# Nanobody mutations against a Natrinema cupin

The target is the Cupin 2 conserved barrel domain protein from Natrinema.

Target sequence: MTEPLLRRGADLEYETVDAADGLEKAVLLNDDHGAPTFAIRRFVLEPGAEVPKHTNDVEHEQYVLAGEYTVGLEDEEYEVEAGDSLLIPAGTVHWYRNESDRPGAFICAVPNGDDEIELLE

Starting nanobody, numbered sequentially: QVQLQESGGGLVQAGGSLRLSCAASGSSLSNYDPGWYRQAPGKEREFVATIFLYVLTFYADSVKGRFTISRDNAKNTVYLQMNSLKPEDTAVYYCAVDVMFGGSRGSEPDYWGQGTQVTVSS

Here is the predicted structure of the unmutated complex.
Amino acid sequence: MTEPLLRRGADLEYETVDAADGLEKAVLLNDDHGAPTFAIRRFVLEPGAEVPKHTNDVEHEQYVLAGEYTVGLEDEEYEVEAGDSLLIPAGTVHWYRNESDRPGAFICAVPNGDDEIELLE
Amino acid sequence: QVQLQESGGGLVQAGGSLRLSCAASGSSLSNYDPGWYRQAPGKEREFVATIFLYVLTFYADSVKGRFTISRDNAKNTVYLQMNSLKPEDTAVYYCAVDVMFGGSRGSEPDYWGQGTQVTVSS
């Protein structure tokens, strides 16, 4: 049985996502921390960030924490801002672009397991 | 509400260094994402550096490798270490903060300091 866990925001470790330009990822909680069902991650879109078109094997639920940026979902573009929520079903083509000089950020929840990314460009 | 006071500006020769400080009062900086901005004569104010979500640092391309932003939570102060200064770094430097997780950020930081002059001579 997993013990309760608190992780402090200042202790989070970000890693650059190699497949993108200007995308940082921190795993907030996942199965390595004892979470049995899903992971939550925090992504940061650096000023000028570009995340190329891709798909994922699993659904993603997202909540925008900070900034204003563009999200592509299939053939549509959306400008999102802090407070917005997104559902990205498995297999949905999506991309991100932060054209501002200020960072953006979102929380992303995914099922535990392999989350394979397929780049399309 | 947070109040910001910059210090450490001045006149320096090209190639020199300065360290700017921004002391916060009225609120803890731990609730904010702090940054530095600058405005040269006749130009628009531009982004220089920020600390985002406690740990991530971002810099304008023009200052990368030369400037370092840091913070000291115990002193409620944020710093900008400026090395290898160039005449084009001459500007009024402003400390500014955004409320962390404060919703839509708009185009401007939430709170600003008064500014401190940095002049880099050739």
């Amino acid at each position: 049985m997993t013990e309760p866990l608190l992780r402090r925001g200042a202790d989070l470790e970000y890693e650059t996502v190699d497949a993108a330009d200007g995308l940082e990822k921190a795993v907030l909680l996942n199965d390595d921390h004892g979470a049995p069902t899903f992971a939550i991650r925090r992504f940061v879109l650096e000023p000028g960030a570009e995340v190329p078109k891709h798909t994922n094997d699993v659904e993603h639920e997202q909540y925008v924490l900070a900034g204003e940026y563009t999200v592509g979902l299939e053939d549509e573009e959306y400008e999102v801002e802090a407070g917005d929520s997104l559902l990205i079903p498995a297999g949905t083509v999506h991309w991100y672009r932060n054209e501002s000089d200020r960072p953006g950020a979102f929380i992303c929840a995914v099922p535990n397991g392999d989350d394979e990314i397929e780049l399309l460009e | 509400q947070v109040q910001l006071q910059e210090s450490g500006g001045g006149l320096v020769q090209a190639g020199g260094s300065l360290r700017l400080s921004c002391a916060a009062s009225g609120s803890s900086l731990s609730n904010y994402d702090p940054g530095w901005y600058r405005q040269a004569p006749g130009k628009e104010r531009e982004f220089v550096a920020t600390i985002f979500l406690y740990v991530l640092t971002f810099y304008a391309d023009s200052v990368k490798g030369r400037f370092t932003i840091s913070r000291d939570n115990a002193k409620n102060t944020v710093y900008l270490q400026m090395n290898s200064l160039k005449p084009e770094d001459t500007a009024v430097y402003y400390c500014a903060v955004d409320v962390m997780f404060g919703g839509s950020r708009g185009s401007e930081p939430d709170y600003w300091g008064q500014g401190t002059q940095v002049t880099v001579s050739s």

All structures and outcomes here are computed, and none is measured experimentally.

## Trial 1

Val55Phe underperforms the starting design in silico. In CDR2, valine packs against target Ala10 and Tyr14, whereas the variant has no reliable pose. An aromatic ring may be too large for this spot.

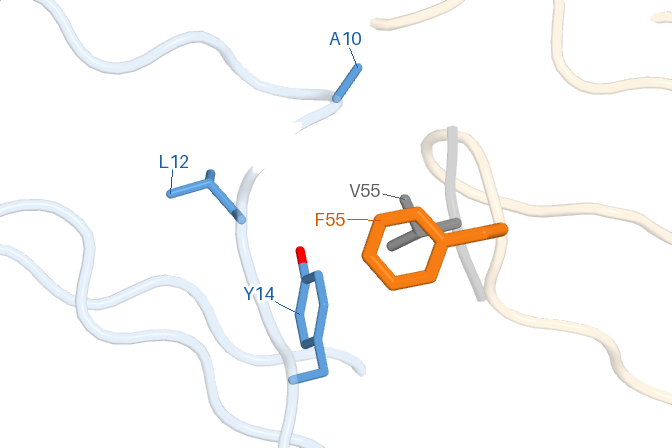
Val55Phe near target Ala10, Leu12 and Tyr14, with the old side chain gray, the new one orange and target residues blue. Only one of the repeated predictions is pictured each time, with dashes for its possible hydrogen bonds; the text counts only contacts that most of the models share.

## Trial 2

Tyr54Glu/Phe58Ile outperforms the start by a wide margin in silico and becomes the current lead. In CDR2, Glu54 keeps target Ala10 but leaves Gly9, while the smaller Ile58 keeps target Glu46 and Pro103 but leaves Val44 and Pro47. Framework Phe47 now packs on target Pro47 and Asp101, and target Arg102 trades its hydrogen bond with binder Tyr37 for one with the binder's Gly106 backbone. This resettling may explain the gain, but neither mutation is isolated.

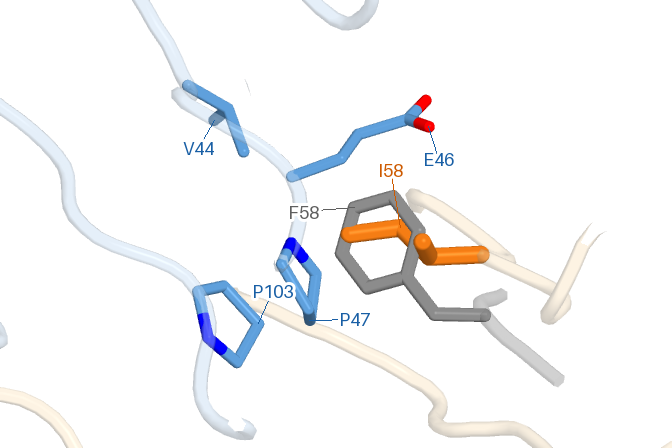
Phe58Ile near target Val44, Glu46, Pro47 and Pro103.

## Trial 3

Ile58Asp/Gly102Ala falls far below the current lead in silico, with no dependable pose. Aspartate replaces a hydrophobic contact with target Glu46 and Pro103, and could repel the glutamate. Binder Gly102 has no steady target contact, but alanine might restrict CDR3.

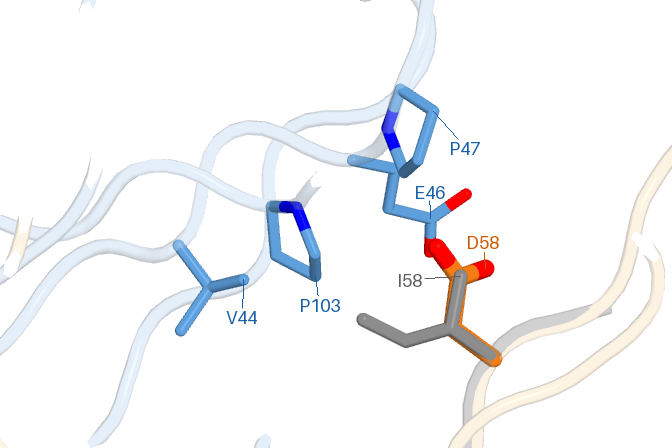
Ile58Asp overlaid on the earlier pose, near target Val44, Glu46, Pro47 and Pro103.

## Trial 4

Leu56Trp/Gly103Asp underperforms heavily in silico, and its pose is uncertain. Binder Leu56 lies against target Tyr14, Glu24 and Val44, where tryptophan may not fit. Binder Gly103 only grazes target Ala82, though losing its flexibility could also matter.

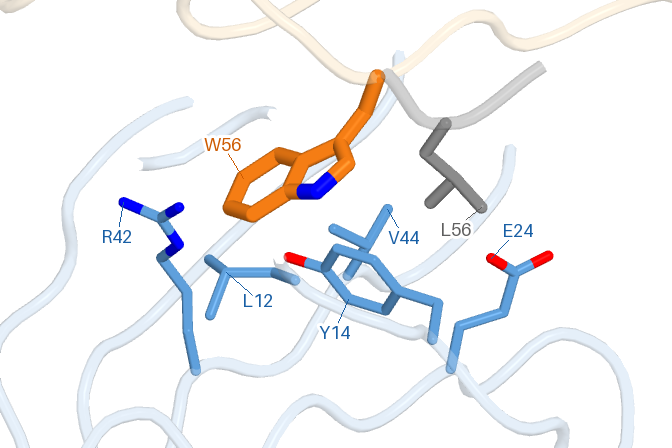
Leu56Trp near target Tyr14, Glu24, Arg42 and Val44.

## Trial 5

Arg105Asn/Glu108Val roughly matches the current lead in silico and is not retained. In CDR3, Asn105 still touches target Glu81 without arginine's salt bridge, and its backbone bonds to target Arg102. Val108 preserves glutamate's backbone hydrogen bond to that arginine. Binder Tyr37 gains contact with target Asp101, and binder Phe101 with target Arg42, perhaps offsetting the lost charge pair.

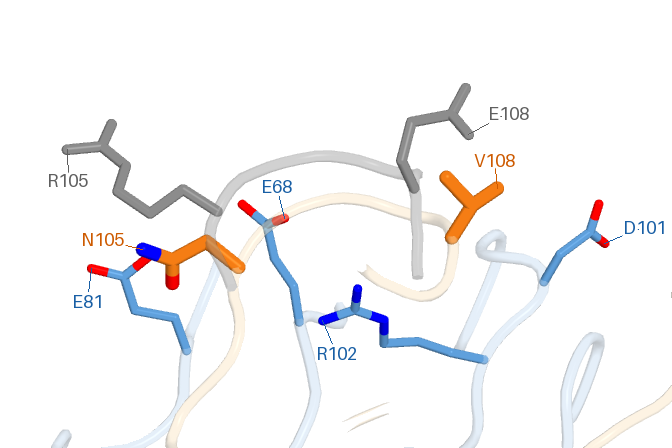
Arg105Asn/Glu108Val near target Glu68, Glu81, Asp101 and Arg102.

## Trial 6

With Phe101Asp, the binder underperforms markedly in silico. The CDR3 phenylalanine covers Leu65 on a target strand, whereas aspartate makes no lasting contact. Binder Leu53 reaches Leu65 instead, and Glu54 loses target Ala10. A small, charged group appears poorly suited to this hydrophobic patch.

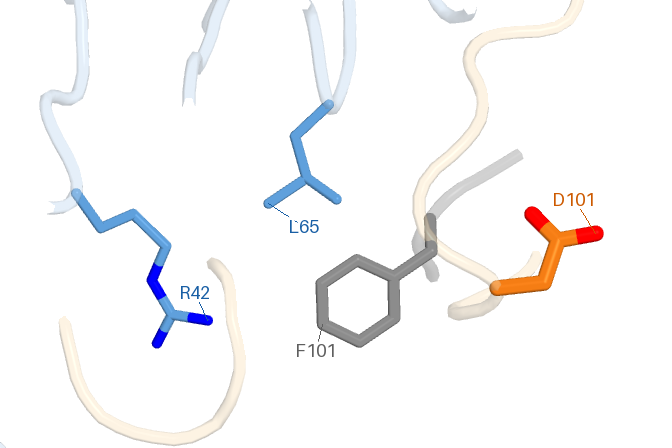
Phe101Asp near target Arg42 and Leu65.

## Trial 7

Ser104Asn outperforms the current lead in silico and takes its place. Serine barely reaches target Glu68 and Arg102. Asparagine packs on target Ala66 and Arg102, hydrogen-bonds to the target's Pro103 backbone, and bonds to Arg102 through its own backbone.

Binder Gly103, Arg105 and Glu54 also gain hydrogen bonds to the backbones of target Gly67, Ala82 and Ala10, respectively, although Phe52 leaves target Ala66. The longer amide plausibly anchors CDR3 and positions its neighbors.

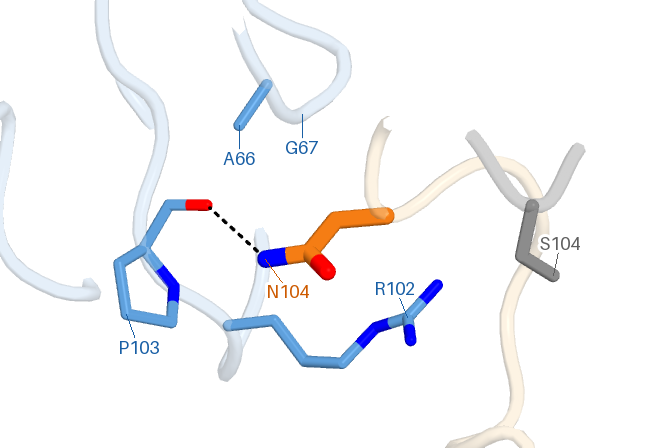
Ser104Asn near target Ala66, Gly67, Arg102 and Pro103, with the old binder overlaid on the new pose.

## Trial 8

Ile58Val/Gly106Ala substantially underperforms the current lead in silico. The shorter Val58 retains target Glu46 but loses Pro103. Ala106 packs on target Glu68, giving up glycine's backbone hydrogen bonds to Glu68 and Arg102. Binder Asn104 and Arg105 also lose bonds to the target backbone. Either mutation could be responsible, and a new salt bridge from binder Lys64 to target Glu46 does not compensate.

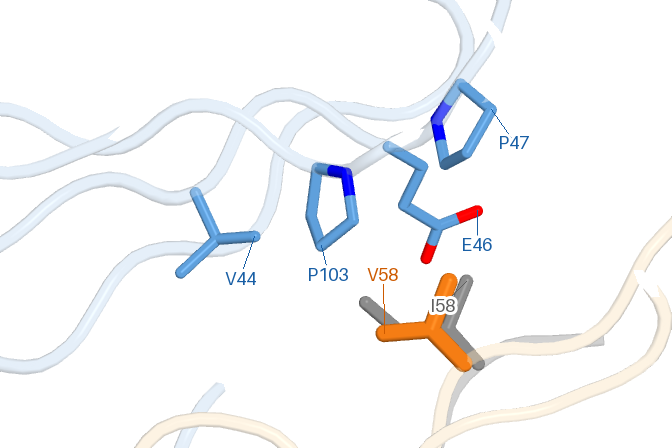
Ile58Val near target Val44, Glu46, Pro47 and Pro103.

## Trial 9

For Asp98Thr, the in silico result is a large underperformance. The CDR3 aspartate forms a salt bridge with target Arg102, which neutral threonine scarcely touches. Binder Gly103 loses its bond to target Gly67, and Asn104 loses target Ala66 and Pro103, suggesting that the charge pair holds the wider loop in place.

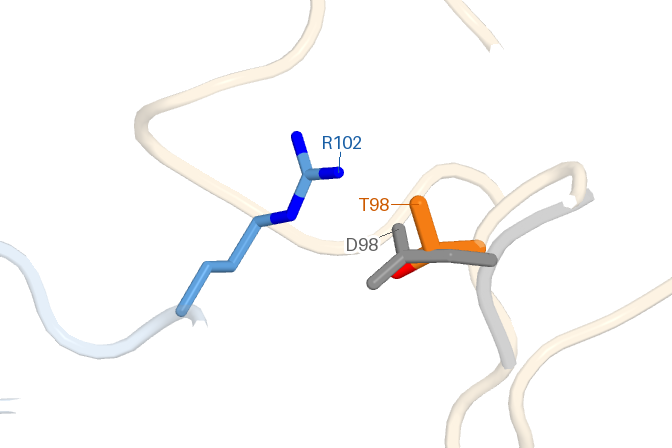
Asp98Thr near target Arg102.

## Trial 10

Ile58Tyr/Arg105His trails the current lead by a wide margin in silico. Tyr58 adds contact with target Val44 and Pro47, but binder Phe47 loses target Pro47 and Asp101. This mirrors trial 2 and suggests that a ring at 58 displaces Phe47. His105 also forfeits arginine's hydrogen bonds to target Ala82 and Arg102, so the cause remains ambiguous.

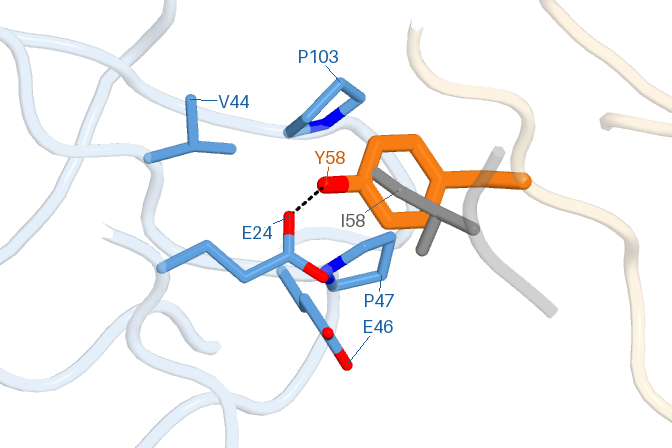
Ile58Tyr near target Glu24, Val44, Glu46, Pro47 and Pro103.

## Trial 11

Phe52Ile/Gly103Met underperforms severely in silico and yields no trustworthy pose. In the current lead, the CDR2 ring rests on target Val44, Pro103 and Ala105, and the glycine bonds backbone to backbone with target Gly67. Isoleucine may cover the patch poorly, or methionine may hinder the loop's close approach.

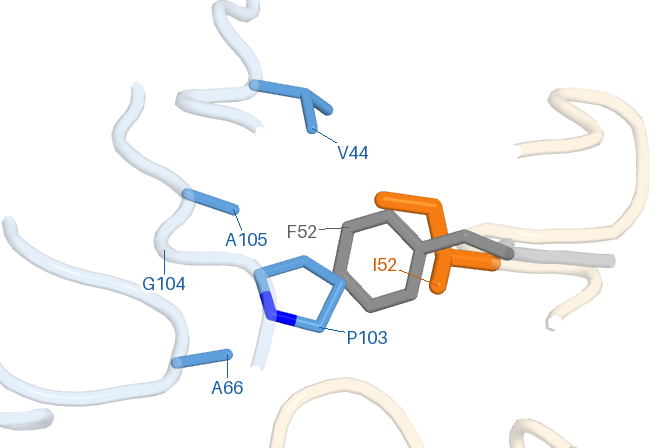
Phe52Ile near target Val44, Ala66, Pro103, Gly104 and Ala105.

## Trial 12

In silico, Leu56Tyr/Arg105Thr greatly underperforms the current lead. Tyr56 keeps leucine's partners and adds a hydrogen bond to target Glu46. Thr105 packs on target Glu68 and Ala82 but lacks arginine's hydrogen bonds, while binder Phe47 loses target Pro47 and Asp101. These losses may outweigh the new bond.

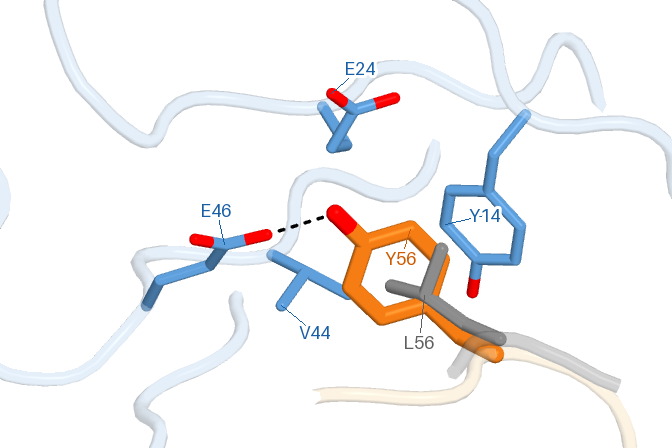
Leu56Tyr near target Tyr14, Glu24, Val44 and Glu46.

## Trial 13

Asp98Thr/Arg105Asn also ranks far below the current lead in silico. Thr98 loses the salt bridge to target Arg102, and Asn105 merely brushes target Gly67 and Arg102 where arginine made hydrogen bonds. Asp98Thr alone causes a large drop in trial 9, so the contribution of Asn105 is unclear.

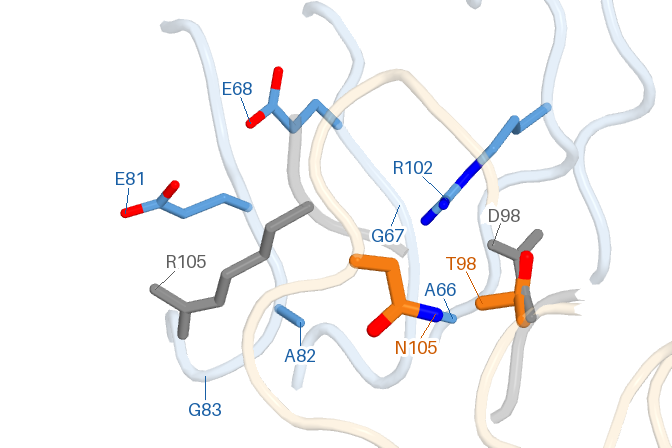
Asp98Thr/Arg105Asn near target Gly67, Glu68, Glu81, Ala82 and Arg102.

## Trial 14

Phe101His underperforms sharply in silico. Histidine fails to maintain phenylalanine's contact with target Leu65, and binder Asn104 loses its bond to target Pro103. Together with trial 6, this suggests that the position needs hydrophobic bulk, which a smaller, polar ring cannot supply.

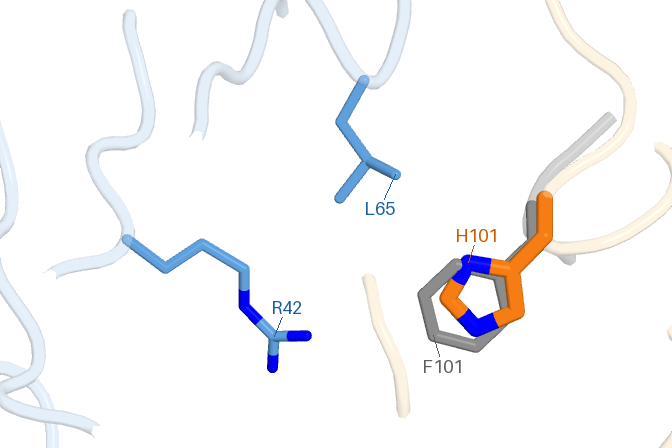
Phe101His near target Arg42 and Leu65.

## Trial 15

Leu53Lys/Gly106Phe is a pronounced underperformer in silico, without a well-defined pose. In CDR2, Leu53 packs against target Arg42, which could repel lysine. Phenylalanine at 106 could instead disrupt glycine's backbone bonds to target Glu68 and Arg102.

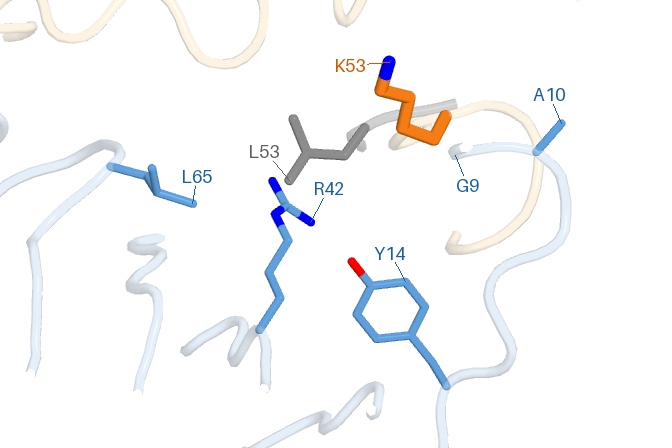
Leu53Lys near target Ala10, Tyr14, Arg42 and Leu65.

## Trial 16

Phe101Asp/Asn104Gln considerably underperforms the current lead in silico. Aspartate again abandons target Leu65. The longer Gln104 hydrogen-bonds to target Arg102 but loses Ala66 and Pro103, and binder Gly103 releases target Gly67. Since Phe101Asp alone is costly in an earlier lead, glutamine's share is uncertain.

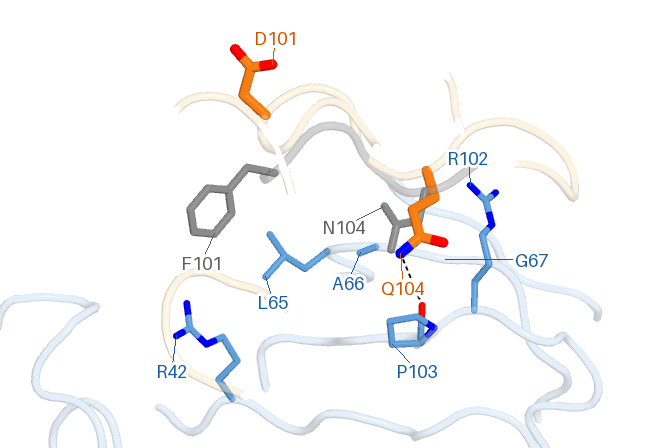
Phe101Asp/Asn104Gln near target Arg42, Leu65, Ala66, Arg102 and Pro103.

## Trial 17

Asn104Tyr underperforms the current lead in silico. Tyrosine keeps the packing on target Ala66 and Arg102 and the bond to Pro103, and adds contact with Gly67. However, its backbone no longer bonds to Arg102, and binder Gly103 loses its bond to target Gly67. The ring probably fits at the expense of loop geometry.

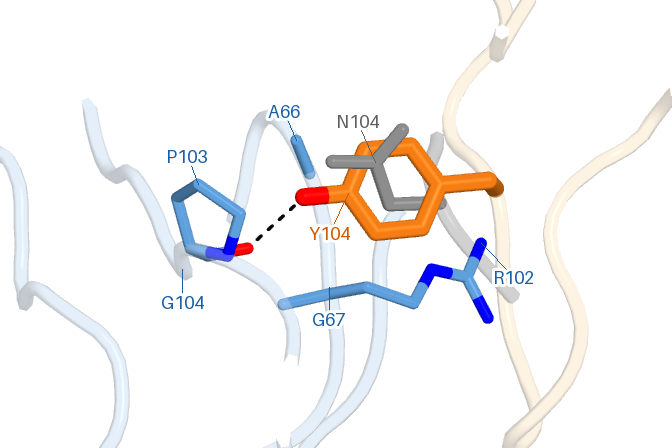
Asn104Tyr near target Ala66, Gly67, Arg102, Pro103 and Gly104.

## Final design and target preferences

The best design, from trial 7, carries Tyr54Glu/Phe58Ile/Ser104Asn. It far outperforms the start in silico and has a confidently predicted interface.

Final sequence: QVQLQESGGGLVQAGGSLRLSCAASGSSLSNYDPGWYRQAPGKEREFVATIFLEVLTIYADSVKGRFTISRDNAKNTVYLQMNSLKPEDTAVYYCAVDVMFGGNRGSEPDYWGQGTQVTVSS

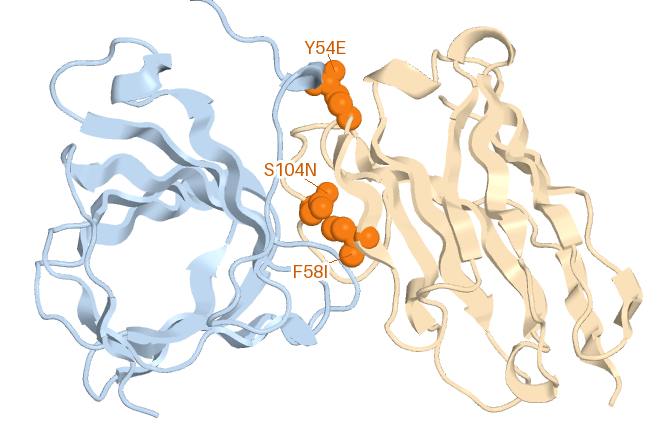
The final complex, with the target pale blue, the binder pale orange and side chains that differ from the start as orange spheres.

The predictions favor a CDR3 anchored around target Arg102, with acidic Asp98 for the salt bridge and a compact amide, Asn104, for hydrogen bonding. Binder Gly103, Arg105 and Gly106 extend this network, although their individual importance is not isolated. Binder position 101 favors a large hydrophobic side chain over target Leu65.

In CDR2, the favored arrangement places Phe52 over target Val44, Pro103 and Ala105, with aliphatic residues at binder positions 53, 55, 56 and 58 and Glu54 beside target Ala10. Only for Val55 does a single mutation support the choice. Framework Phe47 and Arg45 complete the interface at target Pro47 and Asp101.

The predictions argue against neutralizing binder Asp98, placing polar residues at 101, or adding aromatic bulk at 55 or 104. Paired mutations also suggest, less firmly, avoiding rings at 56 and 58, like charges facing target Arg42 or Glu46, and replacement of the CDR3 glycines.